Scientist: The target is an XRE family transcriptional regulator from Bacteroidaceae, possibly just one domain of it: MIHIGQLIESELHRQERSVSWFAQKLCCERTNVYSIFKRKSIDTALLIRICQILHYDFFAVYSLKLEIKDQVATNPVQ

The starting design is a 79-residue minibinder: MIEELRRAYRKQLKASRKHITKREVRRARRVLKKVIKLVKRGDFRGALRLLKRAIQEAEGVVILIYVHLFPVIKRALAQ

Predicted complex (target, then binder):
Amino acid sequence: MIHIGQLIESELHRQERSVSWFAQKLCCERTNVYSIFKRKSIDTALLIRICQILHYDFFAVYSLKLEIKDQVATNPVQ
Amino acid sequence: MIEELRRAYRKQLKASRKHITKREVRRARRVLKKVIKLVKRGDFRGALRLLKRAIQEAEGVVILIYVHLFPVIKRALAQ
């Protein structure tokens, strides 16, 4: 099962961005960011905002996980 | 290409190390070695099939290691 909060935390660290920076971009408190990291699921509206902020397509990770074949070769690590 | 694969592996492992078990690291390293072997033979489609299977079987953040290897090979295949 994908733990979306851990994926987001990992990508934030890979990009060398701080929690404070991420909170500012999300227009939320740092405590809200730490809560996001602990969640196994989040709503798609929030995930789209996070994808846009990080320039990373988390939806592509889900697509590759599914048995449905990737019909369009998008950049899953864009 | 092989250097790019190793670089992607190391970078993602470093970024997510605290959430990946030693057993998962050993499995990921084994997968990377097999991918490199297939790439050296020019079997890019076989390498992608191996990675897709690893992605489908992965549980937890280790999946990102495999996900970040995928586009390296995909770009080479699209040439």

How does it sit on the target?

Colleague: Binder helix 1 and the following loop meet a polar stretch of the target: Gln6, Glu9, Ser10 and Arg14. Helices 3 and 4 cover the target's Leu7, Tyr56, Val61, Leu64 and Lys65. Both chains have a Val61 and a Leu64, but changes always refer to the binder. Every structure and binding effect we discuss is computed, not measured.

Scientist: One variant combines p.Lys11Gln and p.Ala58Ile. Lys11 lies against the target's Arg14 despite their like charges, and Ala58 has a backbone hydrogen bond to the target's Lys65. What happens?

Colleague: It ranks lower than the start. Gln11 and Ile58 keep those contacts, and binder Glu59 reaches the target's Met1, but binder His68 no longer rests against Arg14. Removing the charge clash isn't enough here, though either change could be responsible.

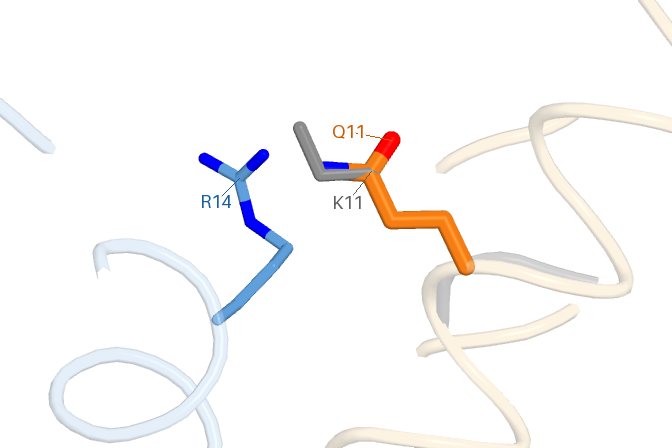
The p.Lys11Gln change beside target Arg14, with the old side chain gray, the new one orange and target residues blue. Each close-up shows one of several predicted models, with close polar atoms joined by dashes; some don't hold up in repeat predictions, and the text doesn't count them.

Scientist: What about p.Glu24Asp? Glu24, in helix 2, has no steady contact with the target.

Colleague: Predicted affinity rises, making this the current lead. The shorter Asp24 has no steady contact either, so the interface offers no explanation.

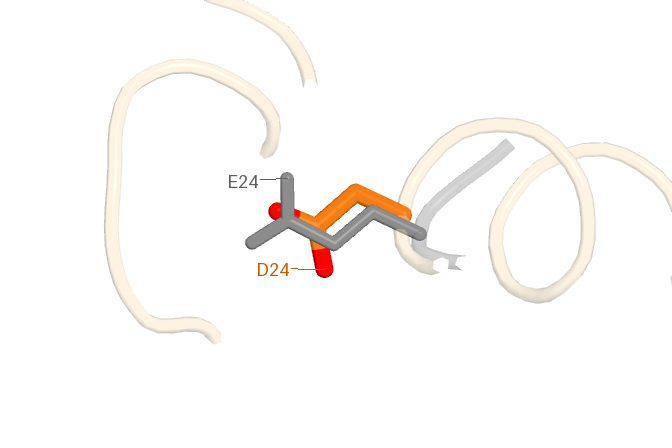
The p.Glu24Asp change, with no target residue near enough to be drawn.

Scientist: And p.Ile63Gly? Ile63, in helix 4, nestles against the target's Leu7, Val61 and Lys65.

Colleague: That underperforms the current lead in silico. Gly63 loses those contacts, binder Val67 leaves the target's Val61, and binder Gln56 loses its backbone hydrogen bond to Lys65. Glycine probably leaves a hydrophobic patch uncovered and may loosen the helix.

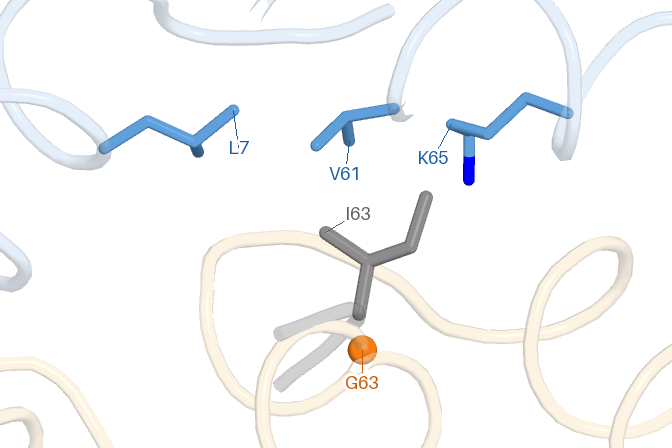
The p.Ile63Gly change with target Leu7, Val61 and Lys65.

Scientist: Suppose that same isoleucine undergoes p.Ile63Ala, together with p.Phe70Lys. Phe70 only grazes the target's Leu64.

Colleague: The pair ranks worse. Lys70 still brushes that leucine, but Ala63 has no steady contact. Alanine suits helices, so this and the glycine result suggest that side-chain bulk matters at 63, although Lys70 may contribute.

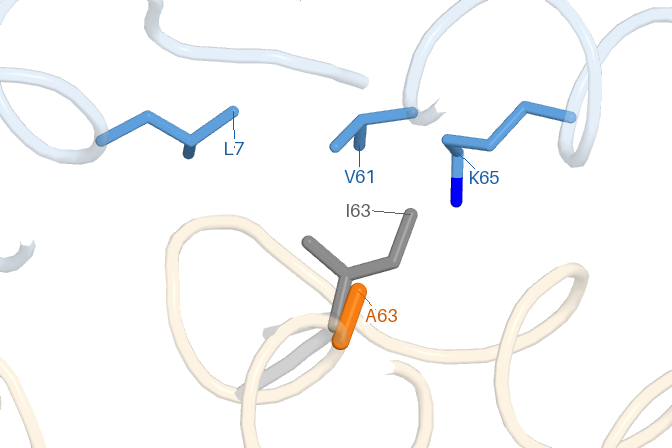
The p.Ile63Ala change with target Leu7, Val61 and Lys65.

Scientist: How about p.Lys11Arg with p.Lys52Leu? Lys11 sits against the target's Arg14, while Lys52, in helix 3, forms a salt bridge with the target's Glu67.

Colleague: This variant ranks higher and becomes the current lead. Arg11 stays against Arg14 and adds a hydrogen bond to its backbone, while Leu52 trades the salt bridge for packing against Glu67. Arginine's long, hydrogen-bonding side chain may offset the repulsion, but the two contributions can't be separated.

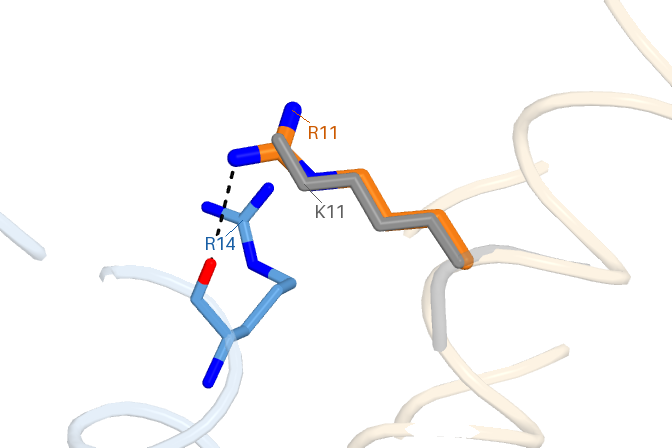
The p.Lys11Arg change beside target Arg14.

Scientist: Take p.His68Asn and p.Phe70Tyr, in helix 4. His68 touches the target's Arg14 and Tyr56, hydrogen-bonding to the latter, and Phe70 leans on the target's Leu64.

Colleague: Together they outperform the current lead in silico and are carried forward. Asn68 keeps its hold on Tyr56 without touching Arg14, and Tyr70 preserves the leucine contact. Binder Leu64 now reaches Tyr56 too, while Leu52 leaves Glu67. The smaller asparagine may let the helix settle around Tyr56, though neither change is isolated.

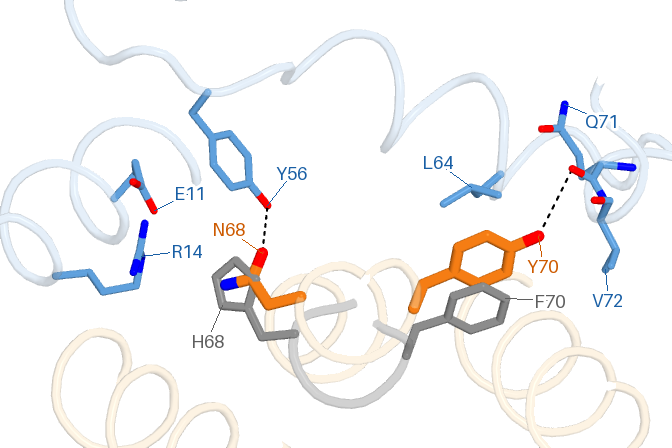
The p.His68Asn and p.Phe70Tyr changes with target residues including Arg14, Tyr56 and Leu64.

Scientist: What do p.Leu52Arg and p.Val61Ala do? Leu52 now rests on the target's Leu64, and binder Val61 on the target's Leu7.

Colleague: Predicted affinity falls. Arg52 restores a salt bridge with Glu67, but Ala61 merely skims the target's Gln6, Leu7 and Ser10, and binder Gln12 loses its hydrogen bond to Ser10. The lost hydrophobic packing plausibly outweighs an exposed ion pair.

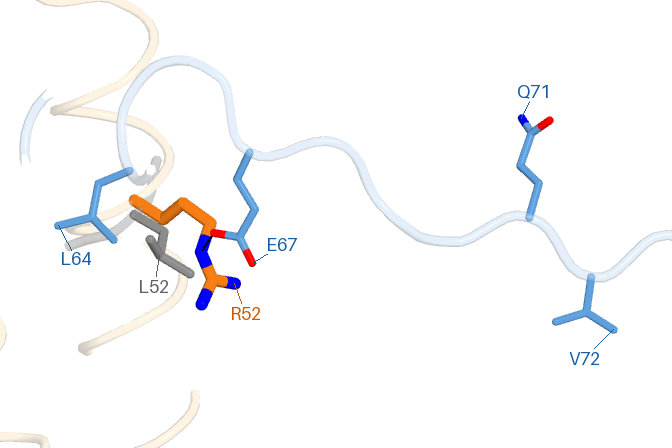
The p.Leu52Arg change with target residues including Leu64 and Glu67.

Scientist: Consider p.Arg11Glu with p.Ile63Leu. Arg11 lies along the target's Arg14 and bonds to its backbone, and Ile63 touches the target's Leu7 and Val61.

Colleague: The combination ranks lower. Glu11 makes a salt bridge with Arg14, but the backbone bond goes, as do the hydrogen bonds from binder Gln12 and Ser16 to the target's Ser10. Leu63 touches the target's Val61 and Lys65 but misses Leu7. Either loss could outweigh the charge match.

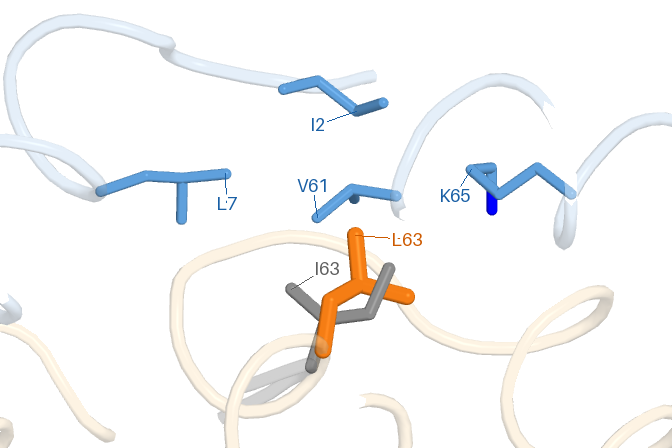
The p.Ile63Leu change with target Ile2, Leu7, Val61 and Lys65.

Scientist: And p.Ile55Val with p.Leu64Ala? Ile55 fits against the target's Leu64 and Lys65, with a backbone hydrogen bond to Lys65. Binder Leu64 spans the target's Leu7 and Tyr56.

Colleague: That ranks far worse. Val55 keeps the same partners, whereas Ala64 loses Tyr56 and hardly reaches Leu7. A gap at 64 is the visible suspect, though the smaller valine may also fit less snugly.

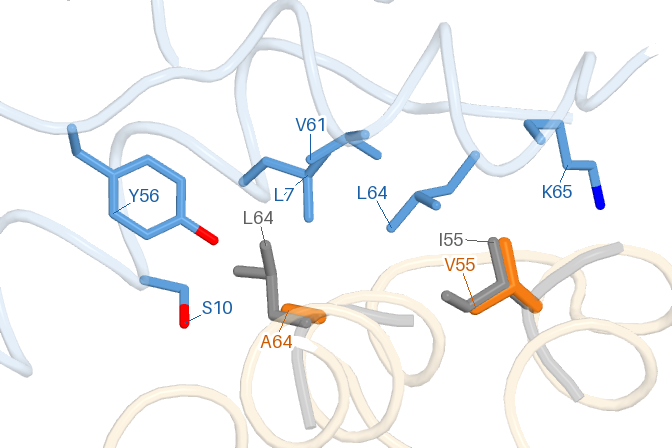
The p.Ile55Val and p.Leu64Ala changes with target residues including Leu7, Tyr56, Leu64 and Lys65.

Scientist: What of p.Ile55Lys and p.Glu57Pro? Ile55 has those same contacts, and Glu57 just brushes the target's Lys65.

Colleague: Predicted affinity falls sharply. The complex can't be modelled with confidence, so there are no new contacts to trust. A charge against a hydrophobic surface could be disruptive, and so could proline in helix 3.

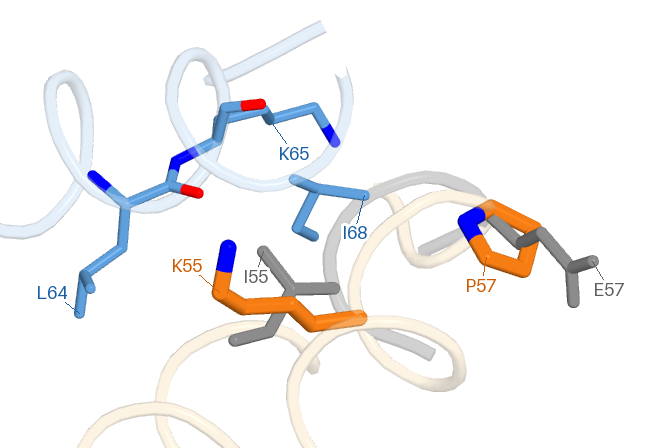
The p.Ile55Lys and p.Glu57Pro changes with target Leu64, Lys65 and Ile68.

Scientist: Then p.His19Arg with p.Gln56Asn? His19, in a loop, touches the target's Gln6 and hydrogen-bonds to its Glu9. Gln56 touches the target's Glu67 and has a backbone bond to its Lys65.

Colleague: It ranks about the same, and the current lead stays. Arg19 keeps Gln6 and forms a salt bridge with Glu9, while binder Lys18 loses its own. Asn56 retains the backbone bond and touches the target's Ile68. With a few other contacts shifting, gains and losses seem to cancel.

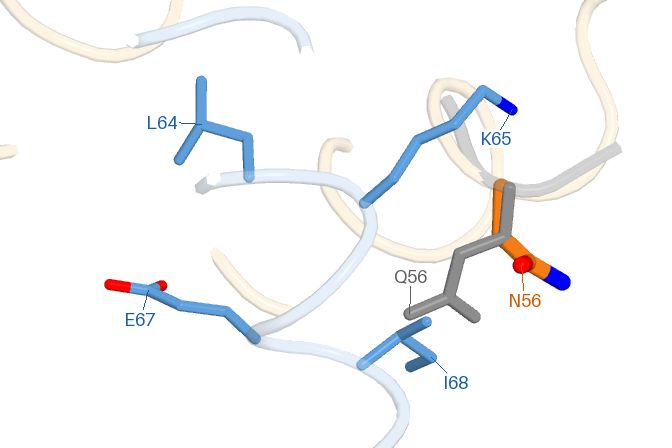
The p.Gln56Asn change with target Leu64, Lys65, Glu67 and Ile68.

Scientist: How does p.Ala15Tyr fare with p.Glu57Ser? Ala15, in helix 1, sits against the target's His13 and Arg14, and Glu57 lightly touches its Lys65.

Colleague: It underperforms in silico by a wide margin. Tyr15 keeps both neighbors and adds a hydrogen bond to the target's Glu16, and Ser57 still grazes Lys65. However, binder His19 loses Gln6 and Glu9. The large ring may push that loop away, though an effect of the serine can't be excluded.

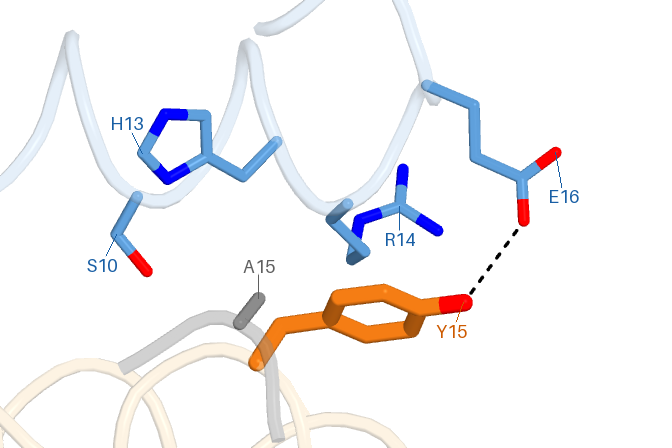
The p.Ala15Tyr change with target Ser10, His13, Arg14 and Glu16.

Scientist: What about p.Leu64Ala with p.Lys74Pro? That leucine contacts the target's Leu7 and Tyr56, while Lys74 has no steady partner.

Colleague: This one ranks lower. Ala64 again gives up Tyr56 and most of its contact with Leu7, and binder Ile63 also loses Leu7. Pro74 makes no steady contact but could distort helix 4, so the thinner packing may be only part of the reason.

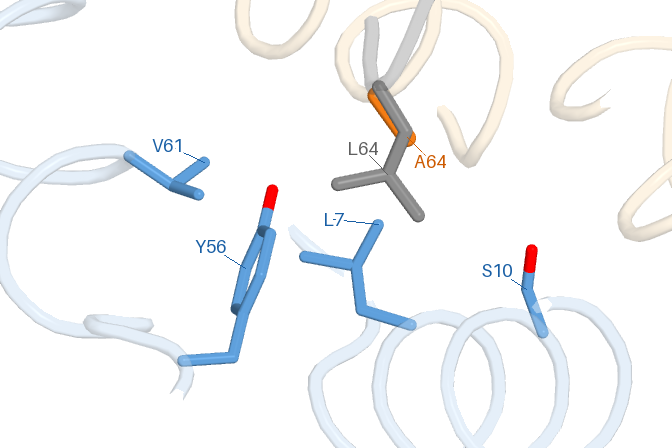
The p.Leu64Ala change with target Leu7, Ser10, Tyr56 and Val61.

Scientist: And p.Ala15Asn with p.Leu48Ser? Ala15 adjoins the target's His13 and Arg14. Leu48, in helix 3, has no steady target contact.

Colleague: The variant ranks much lower. Asn15 keeps the same neighbors and Ser48 gains none, so the contacts don't explain it. Asparagine may crowd position 15, or serine may weaken the binder's own core.

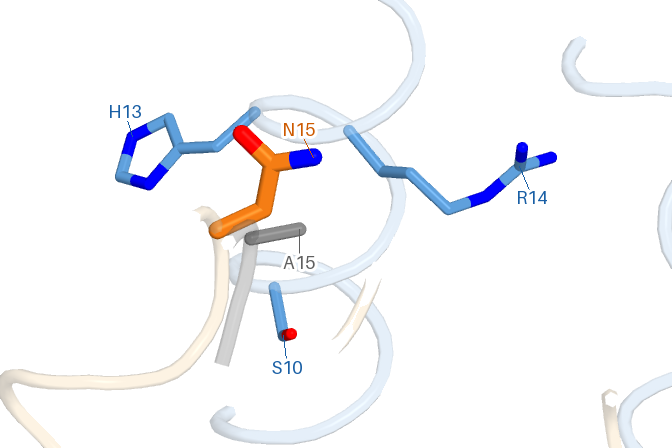
The p.Ala15Asn change with target Ser10, His13 and Arg14.

Scientist: Suppose we have p.His19Tyr and p.Ile55Trp. His19 engages the target's Gln6 and Glu9, and Ile55 its Leu64 and Lys65.

Colleague: Predicted affinity drops steeply. Tyr19 keeps both partners, but Trp55 retains only the target's Leu64, losing Lys65 and the backbone bond. The binder's hydrogen bonds to Ser10 also go, along with Ile63's contact with Leu7. Tryptophan may be bulky enough to shift the whole binder, although the tyrosine could play a part.

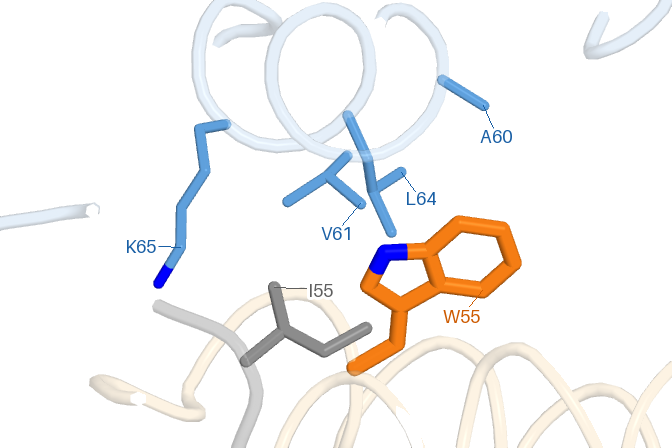
The p.Ile55Trp change with target Ala60, Val61, Leu64 and Lys65.

Scientist: What happens with p.Ala54Gly and p.Pro71Gln? They lie in helices 3 and 4, and neither old residue steadily touches the target.

Colleague: The pair ranks better and becomes the current lead. Gly54 remains out of contact, and Gln71 only skims the target's Ala60 and Leu64, which explains little. Replacing proline restores a backbone hydrogen-bond donor and may steady helix 4, but the glycine's share is unknown.

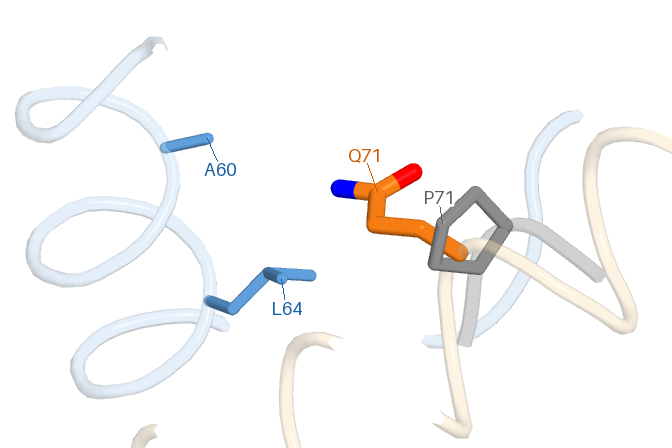
The p.Pro71Gln change with target Ala60 and Leu64.

Scientist: And p.Leu64Ala with p.Lys74Gln? Binder Leu64 still spans the target's Leu7 and Tyr56, and Lys74 now grazes its Val72.

Colleague: It underperforms the current lead in silico. Ala64 loses Tyr56 and scarcely meets Leu7, and Gln74 has no steady contact. Alanine at 64 ranks lower with every accompanying change, which strongly suggests that the leucine's packing matters.

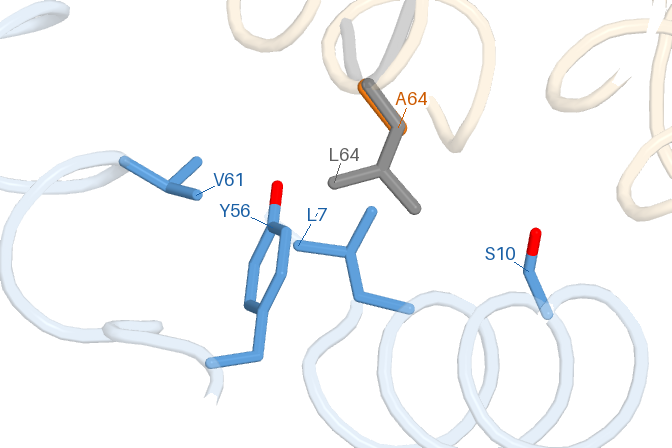
The p.Leu64Ala change with target Leu7, Ser10, Tyr56 and Val61.

Scientist: Which design comes out best overall?

Colleague: The one carrying p.Lys11Arg, p.Glu24Asp, p.Lys52Leu, p.Ala54Gly, p.His68Asn, p.Phe70Tyr and p.Pro71Gln. It ranks far higher than the start, with a confidently predicted interface. Its sequence is: MIEELRRAYRRQLKASRKHITKRDVRRARRVLKKVIKLVKRGDFRGALRLLLRGIQEAEGVVILIYVNLYQVIKRALAQ

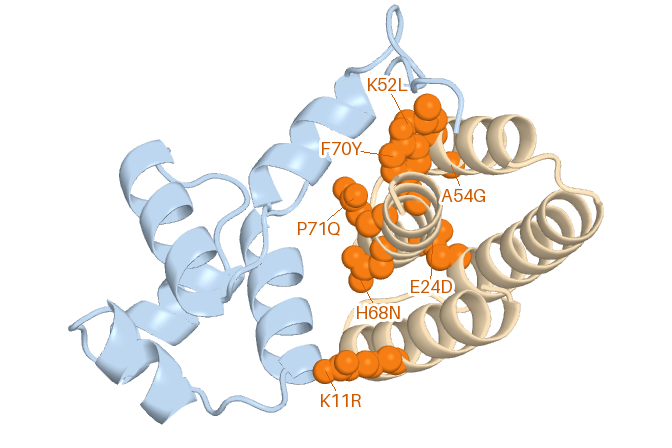
The final complex, with the target pale blue, the binder pale orange and side chains that differ from the start as orange spheres.

Scientist: So what does this target want from a binder?

Colleague: The predictions favor well-fitted hydrophobic side chains over the target's Leu7, Tyr56, Val61 and Leu64. Binder Val61, Ile63, Leu64 and Val67 supply them from helix 4, and Leu52 and Ile55 from helix 3. Alongside, the best design has a small polar Asn68 bonding to the target's Tyr56, an aromatic Tyr70 against its Leu64, and backbone hydrogen bonds from positions 55, 56 and 58 to its Lys65.

On the polar side, they favor binder Arg11 reaching the backbone of the target's Arg14, a small Ala15, Gln12 and Ser16 bonding to the target's Ser10, and Lys18 and His19 engaging its Glu9.

They argue against shrinking binder positions 61, 63 or 64, replacing Ile55, enlarging Ala15, putting proline in the contact helices, or giving up packing and hydrogen bonds for a salt bridge. Most of those inferences rest on paired changes, and only the loss of Ile63's side chain is seen on its own.